The target is an arylesterase from Paracoccus.

Target sequence: MIGRRSLLAGLTAAALAPRAVLANTGPRIVMLGDSLTEGFGLPASQGMVPVLQGWLAARATPAQIVNHGLSGDTTWGGRVRIRWALRRPADAVIVELGGNDMLLGWSPEQAEENLNNILDVATRNNRPVLLVGIHAPGRRQDWRRRWAEIWPRLAQRHGTLLLPDLYAPLAAIPRENRASYMQRDGVHPSAKGVGLLVQHLGPQVQELIRRTRMR

Starting nanobody, numbered sequentially along the chain: EVQLVESGGGLVQPGGSLRLSCAASGFTFSKYMMYWVRQAPGKGLEWVATISKDSSYIYYVDSVKGRFTISRDNAKKSLYLQMNSLRAEDTAVYYCARVGAIIRIDDDDFDPAAYRGQGTLVTVSS

Here is the predicted structure of the unmutated complex.
């Protein structure tokens, strides 16, 4: 009996928190992604999400980016997780998936179907969404072309923002100079690589934030 | 160097069961999401099942859901696929896979086969 009353008193005190503090918070953006979003192989402060948040804050466009990265995940996993990731209200969504689908040799058509489902959920109630695209590697031109085509098609169908090629700034660095931008696995960016990707991604997230203000 | 070695395949009658194993070495197995994929004769790769590093996320292709079970033992660096109620259409070479350590950017030599083992043949036939 006494412990229950103490818990209720604690909950009552918490309900008196000032609403003005919450009103000054930037939009809540769910970022659904893979190892890059999760920050694989990096100290927590050097991962994509905290670096992007700092970049935005420094440019008068603060946001609370909720990290829903899962290392190694594919568009199939994103399809399973999207409803759970949005169980708490989100002002916007960033979708960063498909790289692992490519590495596993899966078809772009299956990835498009999964992303179509993800985007159906993410864009409900005209919620702003940023789709982050990735170019496929290798020598198979037809496969690379089919992958490249899904991103603009999905963005147009769902009315999303699009970053066509996430890794473009890393690709622009000559191979002999790339080592410091990559972790030892040669797949995941280092802290320096994350910084470069954030400079590339950040302007699109600023536009995403502007769209949350027009709702 | 990354090595993935599949085993446990064989000839089995429809309705039968097999347990596949995959022994991993050359990387920190417990940090990676793992996959079973398969390739039927004359067909492309099909995703079968996925398991997260701590087994908290498990996904299956619809055609095997309820019949196949993926599992892992991080201490033994091993991945498993229990296959029950096998059907003729499950006949394939089965591979375990992980996402790799190959730089993707302008990699003309990229080959998805580098992310999987040599495979184990499962034949479901009466």
């Amino acid at each position: 009996m006494i412990g229950r009353r103490s818990l209720l008193a604690g909950l009552t005190a918490a309900a008196l928190a000032p609403r003005a503090v919450l009103a000054n918070t930037g939009p809540r953006i769910v970022m659904l992604g893979d190892s890059l979003t999760e920050g694989f192989g990096l100290p927590a402060s050097q991962g994509m999400v905290p670096v992007l948040q700092g970049w935005l804050a420094a440019r008068a466009t603060p946001a609370q980016i909720v990290n829903h990265g899962l290392s190694g995940d594919t568009t199939w996993g994103g399809r399973v997780r999207i409803r759970w990731a949005l169980r708490r209200p989100a002002d916007a969504v960033i979708v960063e998936l498909g790289g692992n689908d490519m590495l596993l040799g899966w078809s772009p058509e299956q990835a498009e179907e999964n992303l179509n489902n993800i985007l159906d959920v993410a864009t409900r109630n005209n919620r702003p969404v940023l789709l982050v695209g990735i170019h496929a590697p290798g020598r198979r031109q037809d496969w690379r072309r089919r992958w490249a085509e899904i991103w603009p098609r999905l963005a147009q169908r769902h009315g999303t923002l699009l970053l066509p090629d996430l890794y473009a700034p890393l690709a622009a660095i000559p191979r002999e100079n790339r080592a410091s931008y990559m972790q030892r696995d040669g797949v995941h960016p280092s802290a320096k690589g994350v910084g470069l990707l954030v400079q590339h991604l950040g302007p699109q997230v600023q536009e995403l934030i502007r769209r949350t203000r027009m709702r | 160097e990354v090595q993935l070695v599949e085993s446990g395949g064989g000839l089995v009658q429809p309705g039968g069961s097999l347990r596949l194993s995959c022994a991993a070495s050359g990387f920190t197995f417990s940090k990676y999401m793992m996959y079973w994929v398969r390739q039927a004769p004359g067909k492309g790769l099909e995703w079968v099942a996925t398991i997260s590093k701590d087994s908290s996320y498990i996904y299956y292709v619809d055609s095997v859901k309820g019949r196949f079970t993926i599992s892992r033992d991080n201490a033994k660096k091993s991945l498993y696929l229990q296959m029950n109620s096998l059907r003729a259409e499950d006949t394939a070479v089965y591979y375990c896979a992980r996402v790799g350590a190959i730089i993707r950017i302008d990699d003309d030599d990229f080959d998805p086969a580098a992310y999987r083992g040599q495979g184990t043949l499962v034949t479901v036939s009466s």

All structures and outcomes here come from computational prediction, and none is measured.

## Design 1

What would you expect from applying M33→F and I105→Y to the starting binder?

Result: Expect much weaker binding. F33 adds target S71 to the methionine's contacts, while Y105 trades target L170 for Y167. Three other binder residues lose some packing, suggesting that one or both rings disturb the fit. The starting design remains the running best.

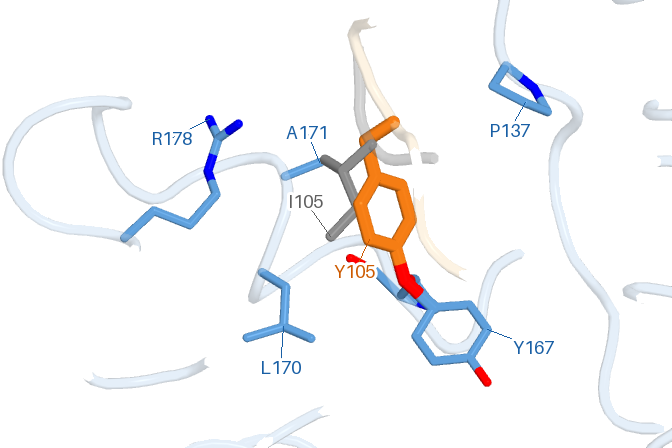
I105→Y, with the old side chain gray, the new one orange, and target residues including Y167, L170 and A171 blue. Only one of the repeated predictions is pictured each time, with dashes for its possible hydrogen bonds; only those that persist from model to model count as bonds in the text.

## Design 2

Which word describes the effect of Y32→G and Y59→Q on binding?

Result: Decline, as modelled. Q59 keeps target V80 but loses G77, where the tyrosine's flat ring may suit the helix surface better. G32 gives up only a marginal contact with target F40. Neither mutation is kept.

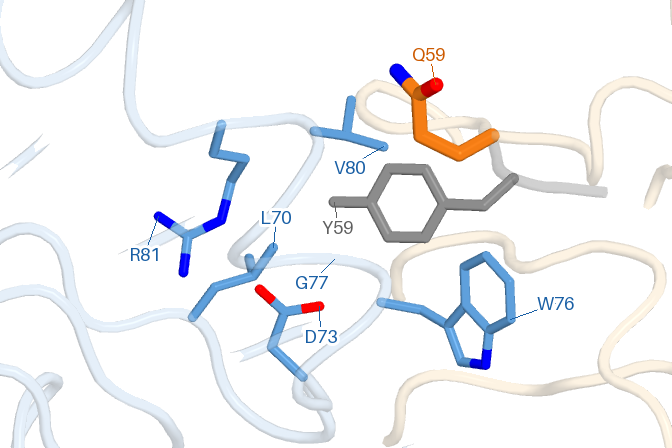
Y59→Q beside target W76, G77 and V80.

## Design 3

How would you summarise the effect of I103→L, R104→D, D108→S and F110→Y?

Result: Enhanced predicted binding, making this the running best. Binder R104 lay against target Y167, whereas D104 forms salt bridges with target R175 and R178. Y110 sheds several packing contacts but hydrogen bonds to the backbone of target L103. S108 bonds backbone to backbone with target R139, and binder residue 103 leaves target M182. Better charge matching plausibly helps, though no mutation is tested alone.

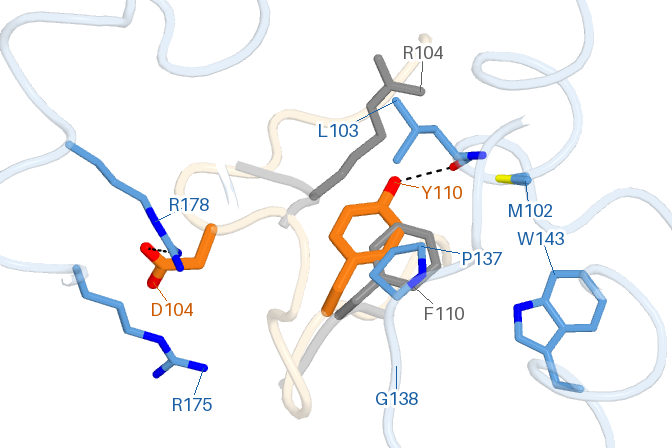
F110→Y and R104→D with target L103, P137, R175 and R178.

## Design 4

If Y57→F and G100→Y were the only differences from the running best, would binding stay the same?

Result: No, it is predicted to fall sharply. F57 keeps target L70 but loses R81. Y100 presses against target V187 and H188, and the binder shifts, perhaps to accommodate a ring where glycine needed almost no room. Both mutations are dropped.

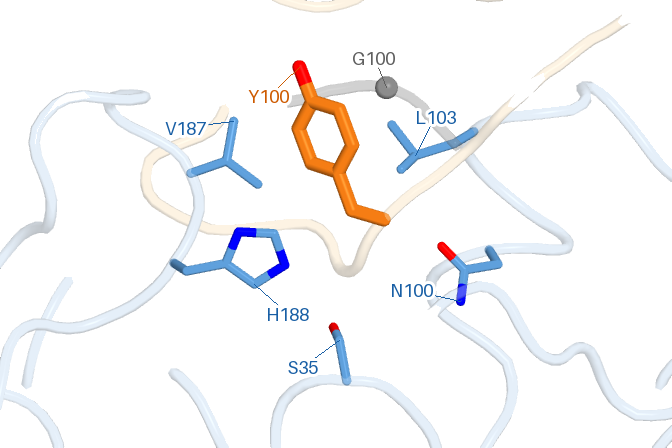
G100→Y near target V187 and H188, with the old binder overlaid on the new pose.

## Design 5

What would you expect from K31→V, Y35→N, I102→Y and Y110→M?

Result: Expect far weaker binding, so none is kept. V31 meets target F40, and Y102 spreads across target I134, H135, P137 and Y167. However, N35 and M110 lose the tyrosines' hydrogen bonds to the target backbone at G72 and L103. The binder also shifts, and its D104 loses the salt bridge to target R178. The added packing apparently cannot compensate.

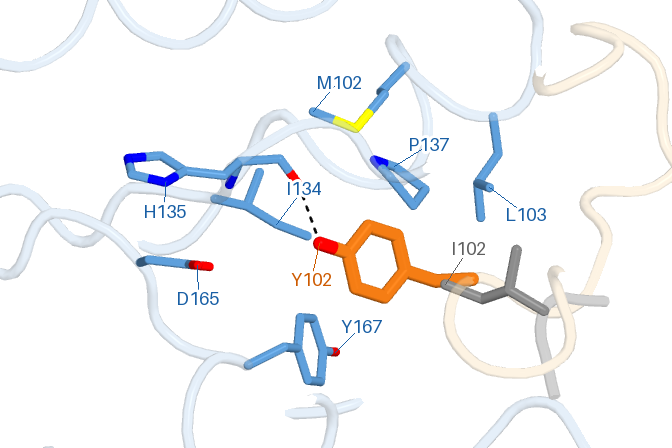
I102→Y among target I134, H135, P137 and Y167.

## Design 6

What follows from Y57→F, L103→F, I105→L and Y110→F?

Result: Decline, and the predicted loss is large. I105 covered target Y167, L170 and A171, but in the shifted pose L105 reaches only R178, with F103 taking over Y167. Without their hydroxyls, F110 loses the hydrogen bond to target L103 and F57 loses contact with target R81. The running best stands.

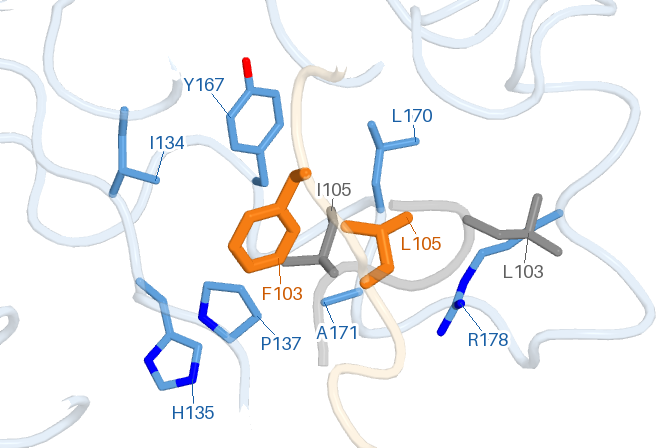
I105→L and L103→F near target Y167, L170, A171 and R178.

## Design 7

How would you sum up the variant carrying I102→V, D104→E, I105→V and D109→L?

Result: Reduced predicted binding, so it is set aside. E104 keeps the negative charge yet loses the salt bridges to target R175 and R178, hinting that length matters too. V102 only grazes the target, V105 exchanges target Y167 and A171 for R178, and L109 finds no steady partner.

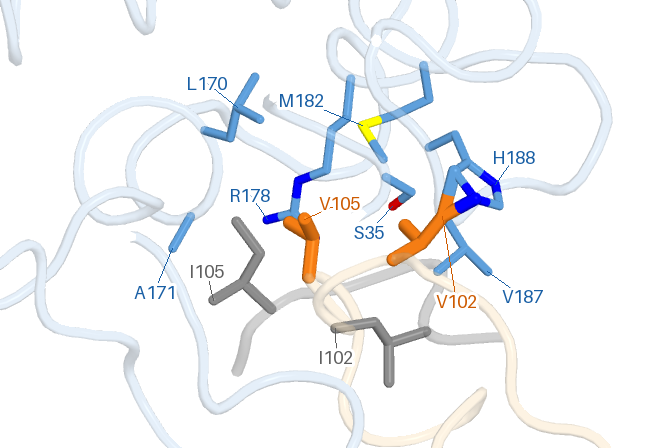
I105→V and I102→V with target L170, A171, R178 and V187.

## Design 8

Would binding stay the same with only Y57→I and L103→E?

Result: No, it is predicted to increase, and both mutations join the running best. I57 keeps target L70 while giving up R81, and E103 merely brushes target G186, as the leucine did. Binder I105 gains packing against target R178. Extra negative charge may suit the nearby target arginines, but the contacts do not clearly explain the gain.

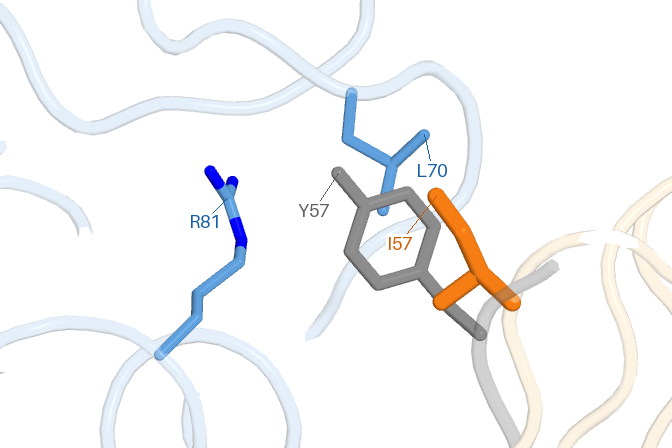
Y57→I beside target L70 and R81.

## Design 9

What should you expect from D104→L and S108→D?

Result: Expect weaker binding. Binder L104 settles against target L103, P137 and Y167, abandoning the salt bridges to R175 and R178. D108 gains a salt bridge to target R139 but loses the serine's backbone hydrogen bond there. The new ion pair seems a poor substitute, and neither mutation is kept.

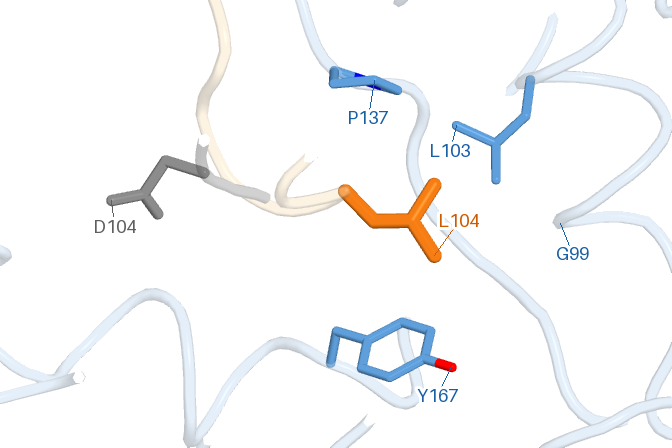
D104→L near target L103, P137 and Y167, with the old binder overlaid on the new pose.

## Design 10

Which verdict captures the effect of A97→F and D107→F?

Result: Decline, predicted to be steep. F97 makes fuller contact with target L104 than alanine did. F107 rests on target P137 but loses the backbone hydrogen bond to G138. Since that bond needs no particular side chain, its loss suggests that the loop sits differently. Both mutations are discarded.

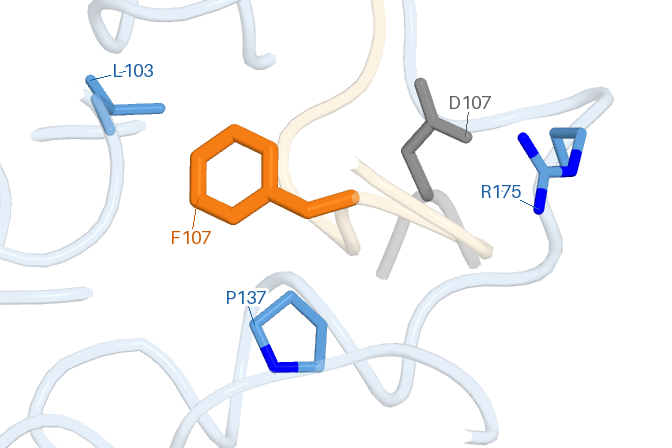
D107→F with target L103, P137 and R175.

## Design 11

How would you summarise binding after M33→F, I57→F, I105→L and S108→D?

Result: Greatly reduced in the prediction, so the running best holds. I105 spanned target Y167, L170, A171, R178 and M182, while L105 retains only L170. The two side chains are equal in size, so branching may matter. D108 loses the backbone bond to target R139, whereas F33 and F57 keep their predecessors' packing partners.

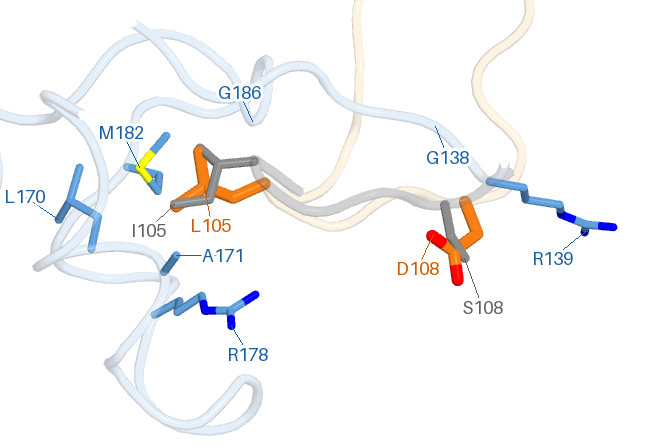
I105→L and S108→D with target R139, L170, A171 and M182.

## Design 12

If only I102→Y, D106→E, D107→I and P112→Y were introduced, would binding be unchanged?

Result: No, it is predicted to drop greatly, and none is kept. In the running best, D106 pairs with target R175 and R178, D107 bonds to target G138, and I102 and P112 supply packing. The variant cannot be placed reliably on the target, so which contacts fail is unknown.

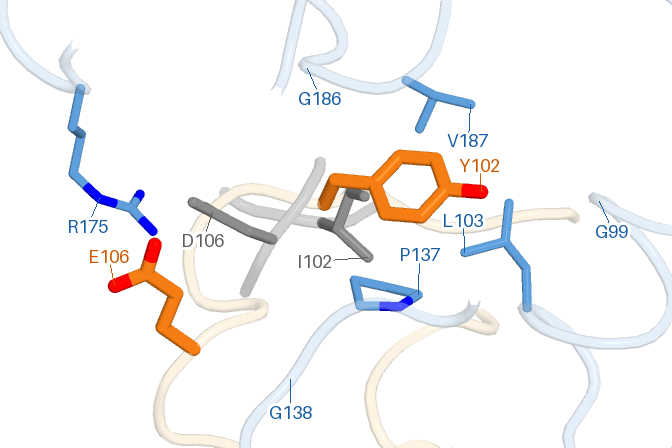
I102→Y and D106→E with target L103, R175 and V187.

## Design 13

What would you expect of G100→K, D104→N, S108→D and Y110→R?

Result: Expect much weaker binding, leaving the running best in place. The modelled placement is too uncertain to read new contacts from. Neutralising D104 and adding two positive side chains plausibly works against pairing with target R175 and R178.

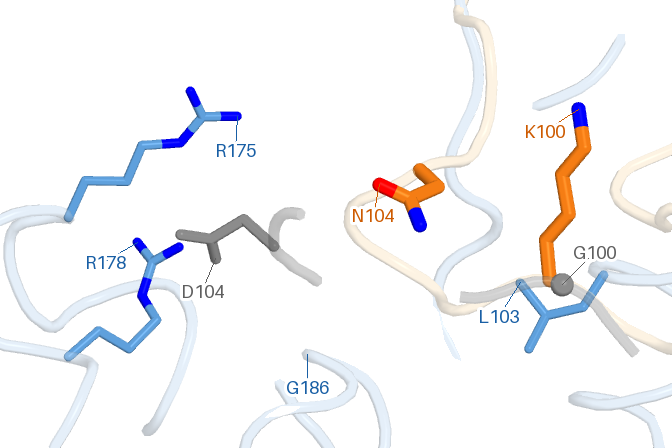
D104→N and G100→K near target L103, R175 and R178, with the variant overlaid on the earlier pose.

## Design 14

What do I57→Y and D104→L bring?

Result: Decline, by a wide predicted margin. Y57 regains target R81, while binder L104 again swaps its salt bridges for packing around target P137 and Y167. Binder E103 now pairs with target R178, apparently without making up the loss. Neither mutation carries forward.

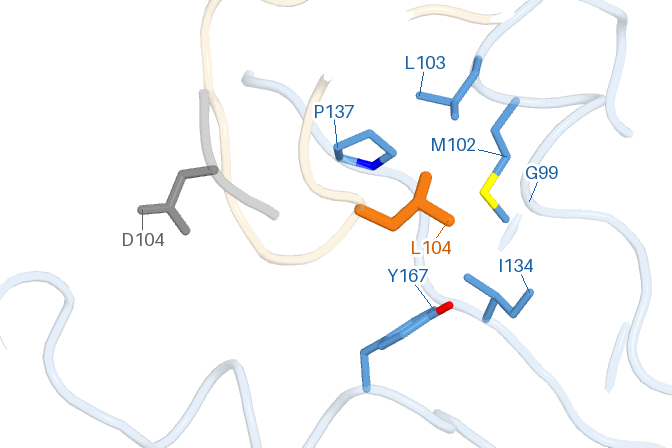
D104→L among target G99, L103, P137 and Y167, with the old binder overlaid on the new pose.

## Design 15

How would you sum up the consequence of I105→F and Y110→G?

Result: Sharply reduced predicted binding, so both are rejected. F105 leaves the patch around target L170 for M102 and P137, and bonds to the target G138 backbone in place of binder D107. G110 loses both the packing and the hydrogen bond with target L103. The binder shifts, possibly because two anchors change together.

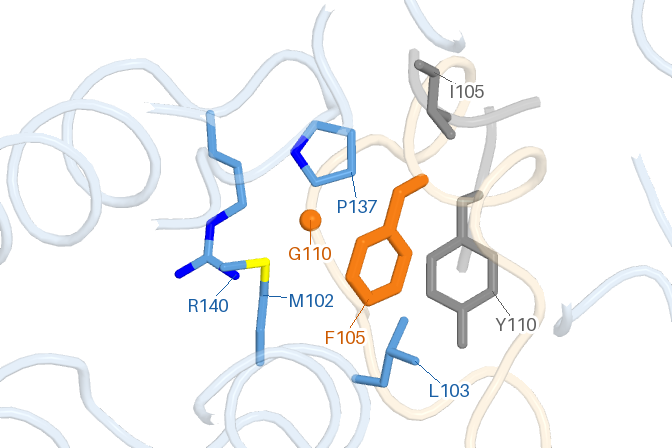
I105→F and Y110→G near target M102, L103 and P137, with the old binder overlaid on the new pose.

## What the predictions favor

Design 8 is the overall best, predicted to bind far better than the start. It carries Y57→I, I103→E, R104→D, D108→S and F110→Y.

Final sequence: EVQLVESGGGLVQPGGSLRLSCAASGFTFSKYMMYWVRQAPGKGLEWVATISKDSSIIYYVDSVKGRFTISRDNAKKSLYLQMNSLRAEDTAVYYCARVGAIEDIDDSDYDPAAYRGQGTLVTVSS

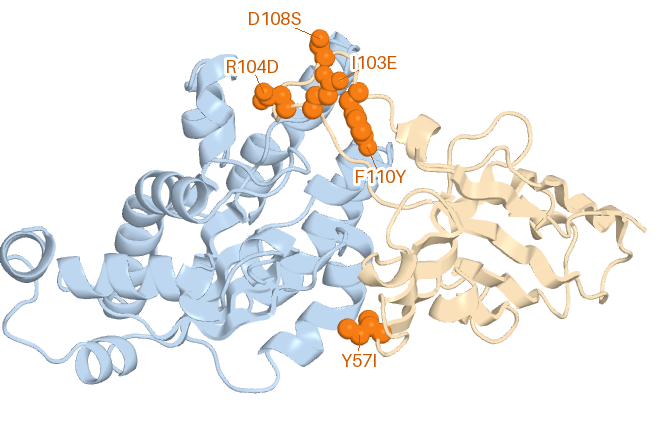
The final complex, with the target pale blue, the binder pale orange and the side chains that differ from the start as orange spheres.

Mutations always come in groups here, so preferences at single positions are inferences. In the binder's CDR3, the predictions favor aspartates at 104 and 106 facing target R175 and R178, with isoleucine at 105 covering the largely nonpolar patch of target Y167, L170, A171 and M182. They also favor D107 and S108 bonding to the backbone of target G138 and R139, and a tyrosine at 110 that both packs against and hydrogen bonds to target L103.

Elsewhere, nonpolar M33 and I57 cover target L70, Y35 bonds to target G72, and Y59 lies on target G77 and V80. Framework V37 and W47, never varied, meet target W106.

The predictions disfavor designs that replace binder D104, I105 or Y110, or that add aromatic bulk at binder positions 33, 97, 100, 102 or 107, even when the larger side chain makes new contacts.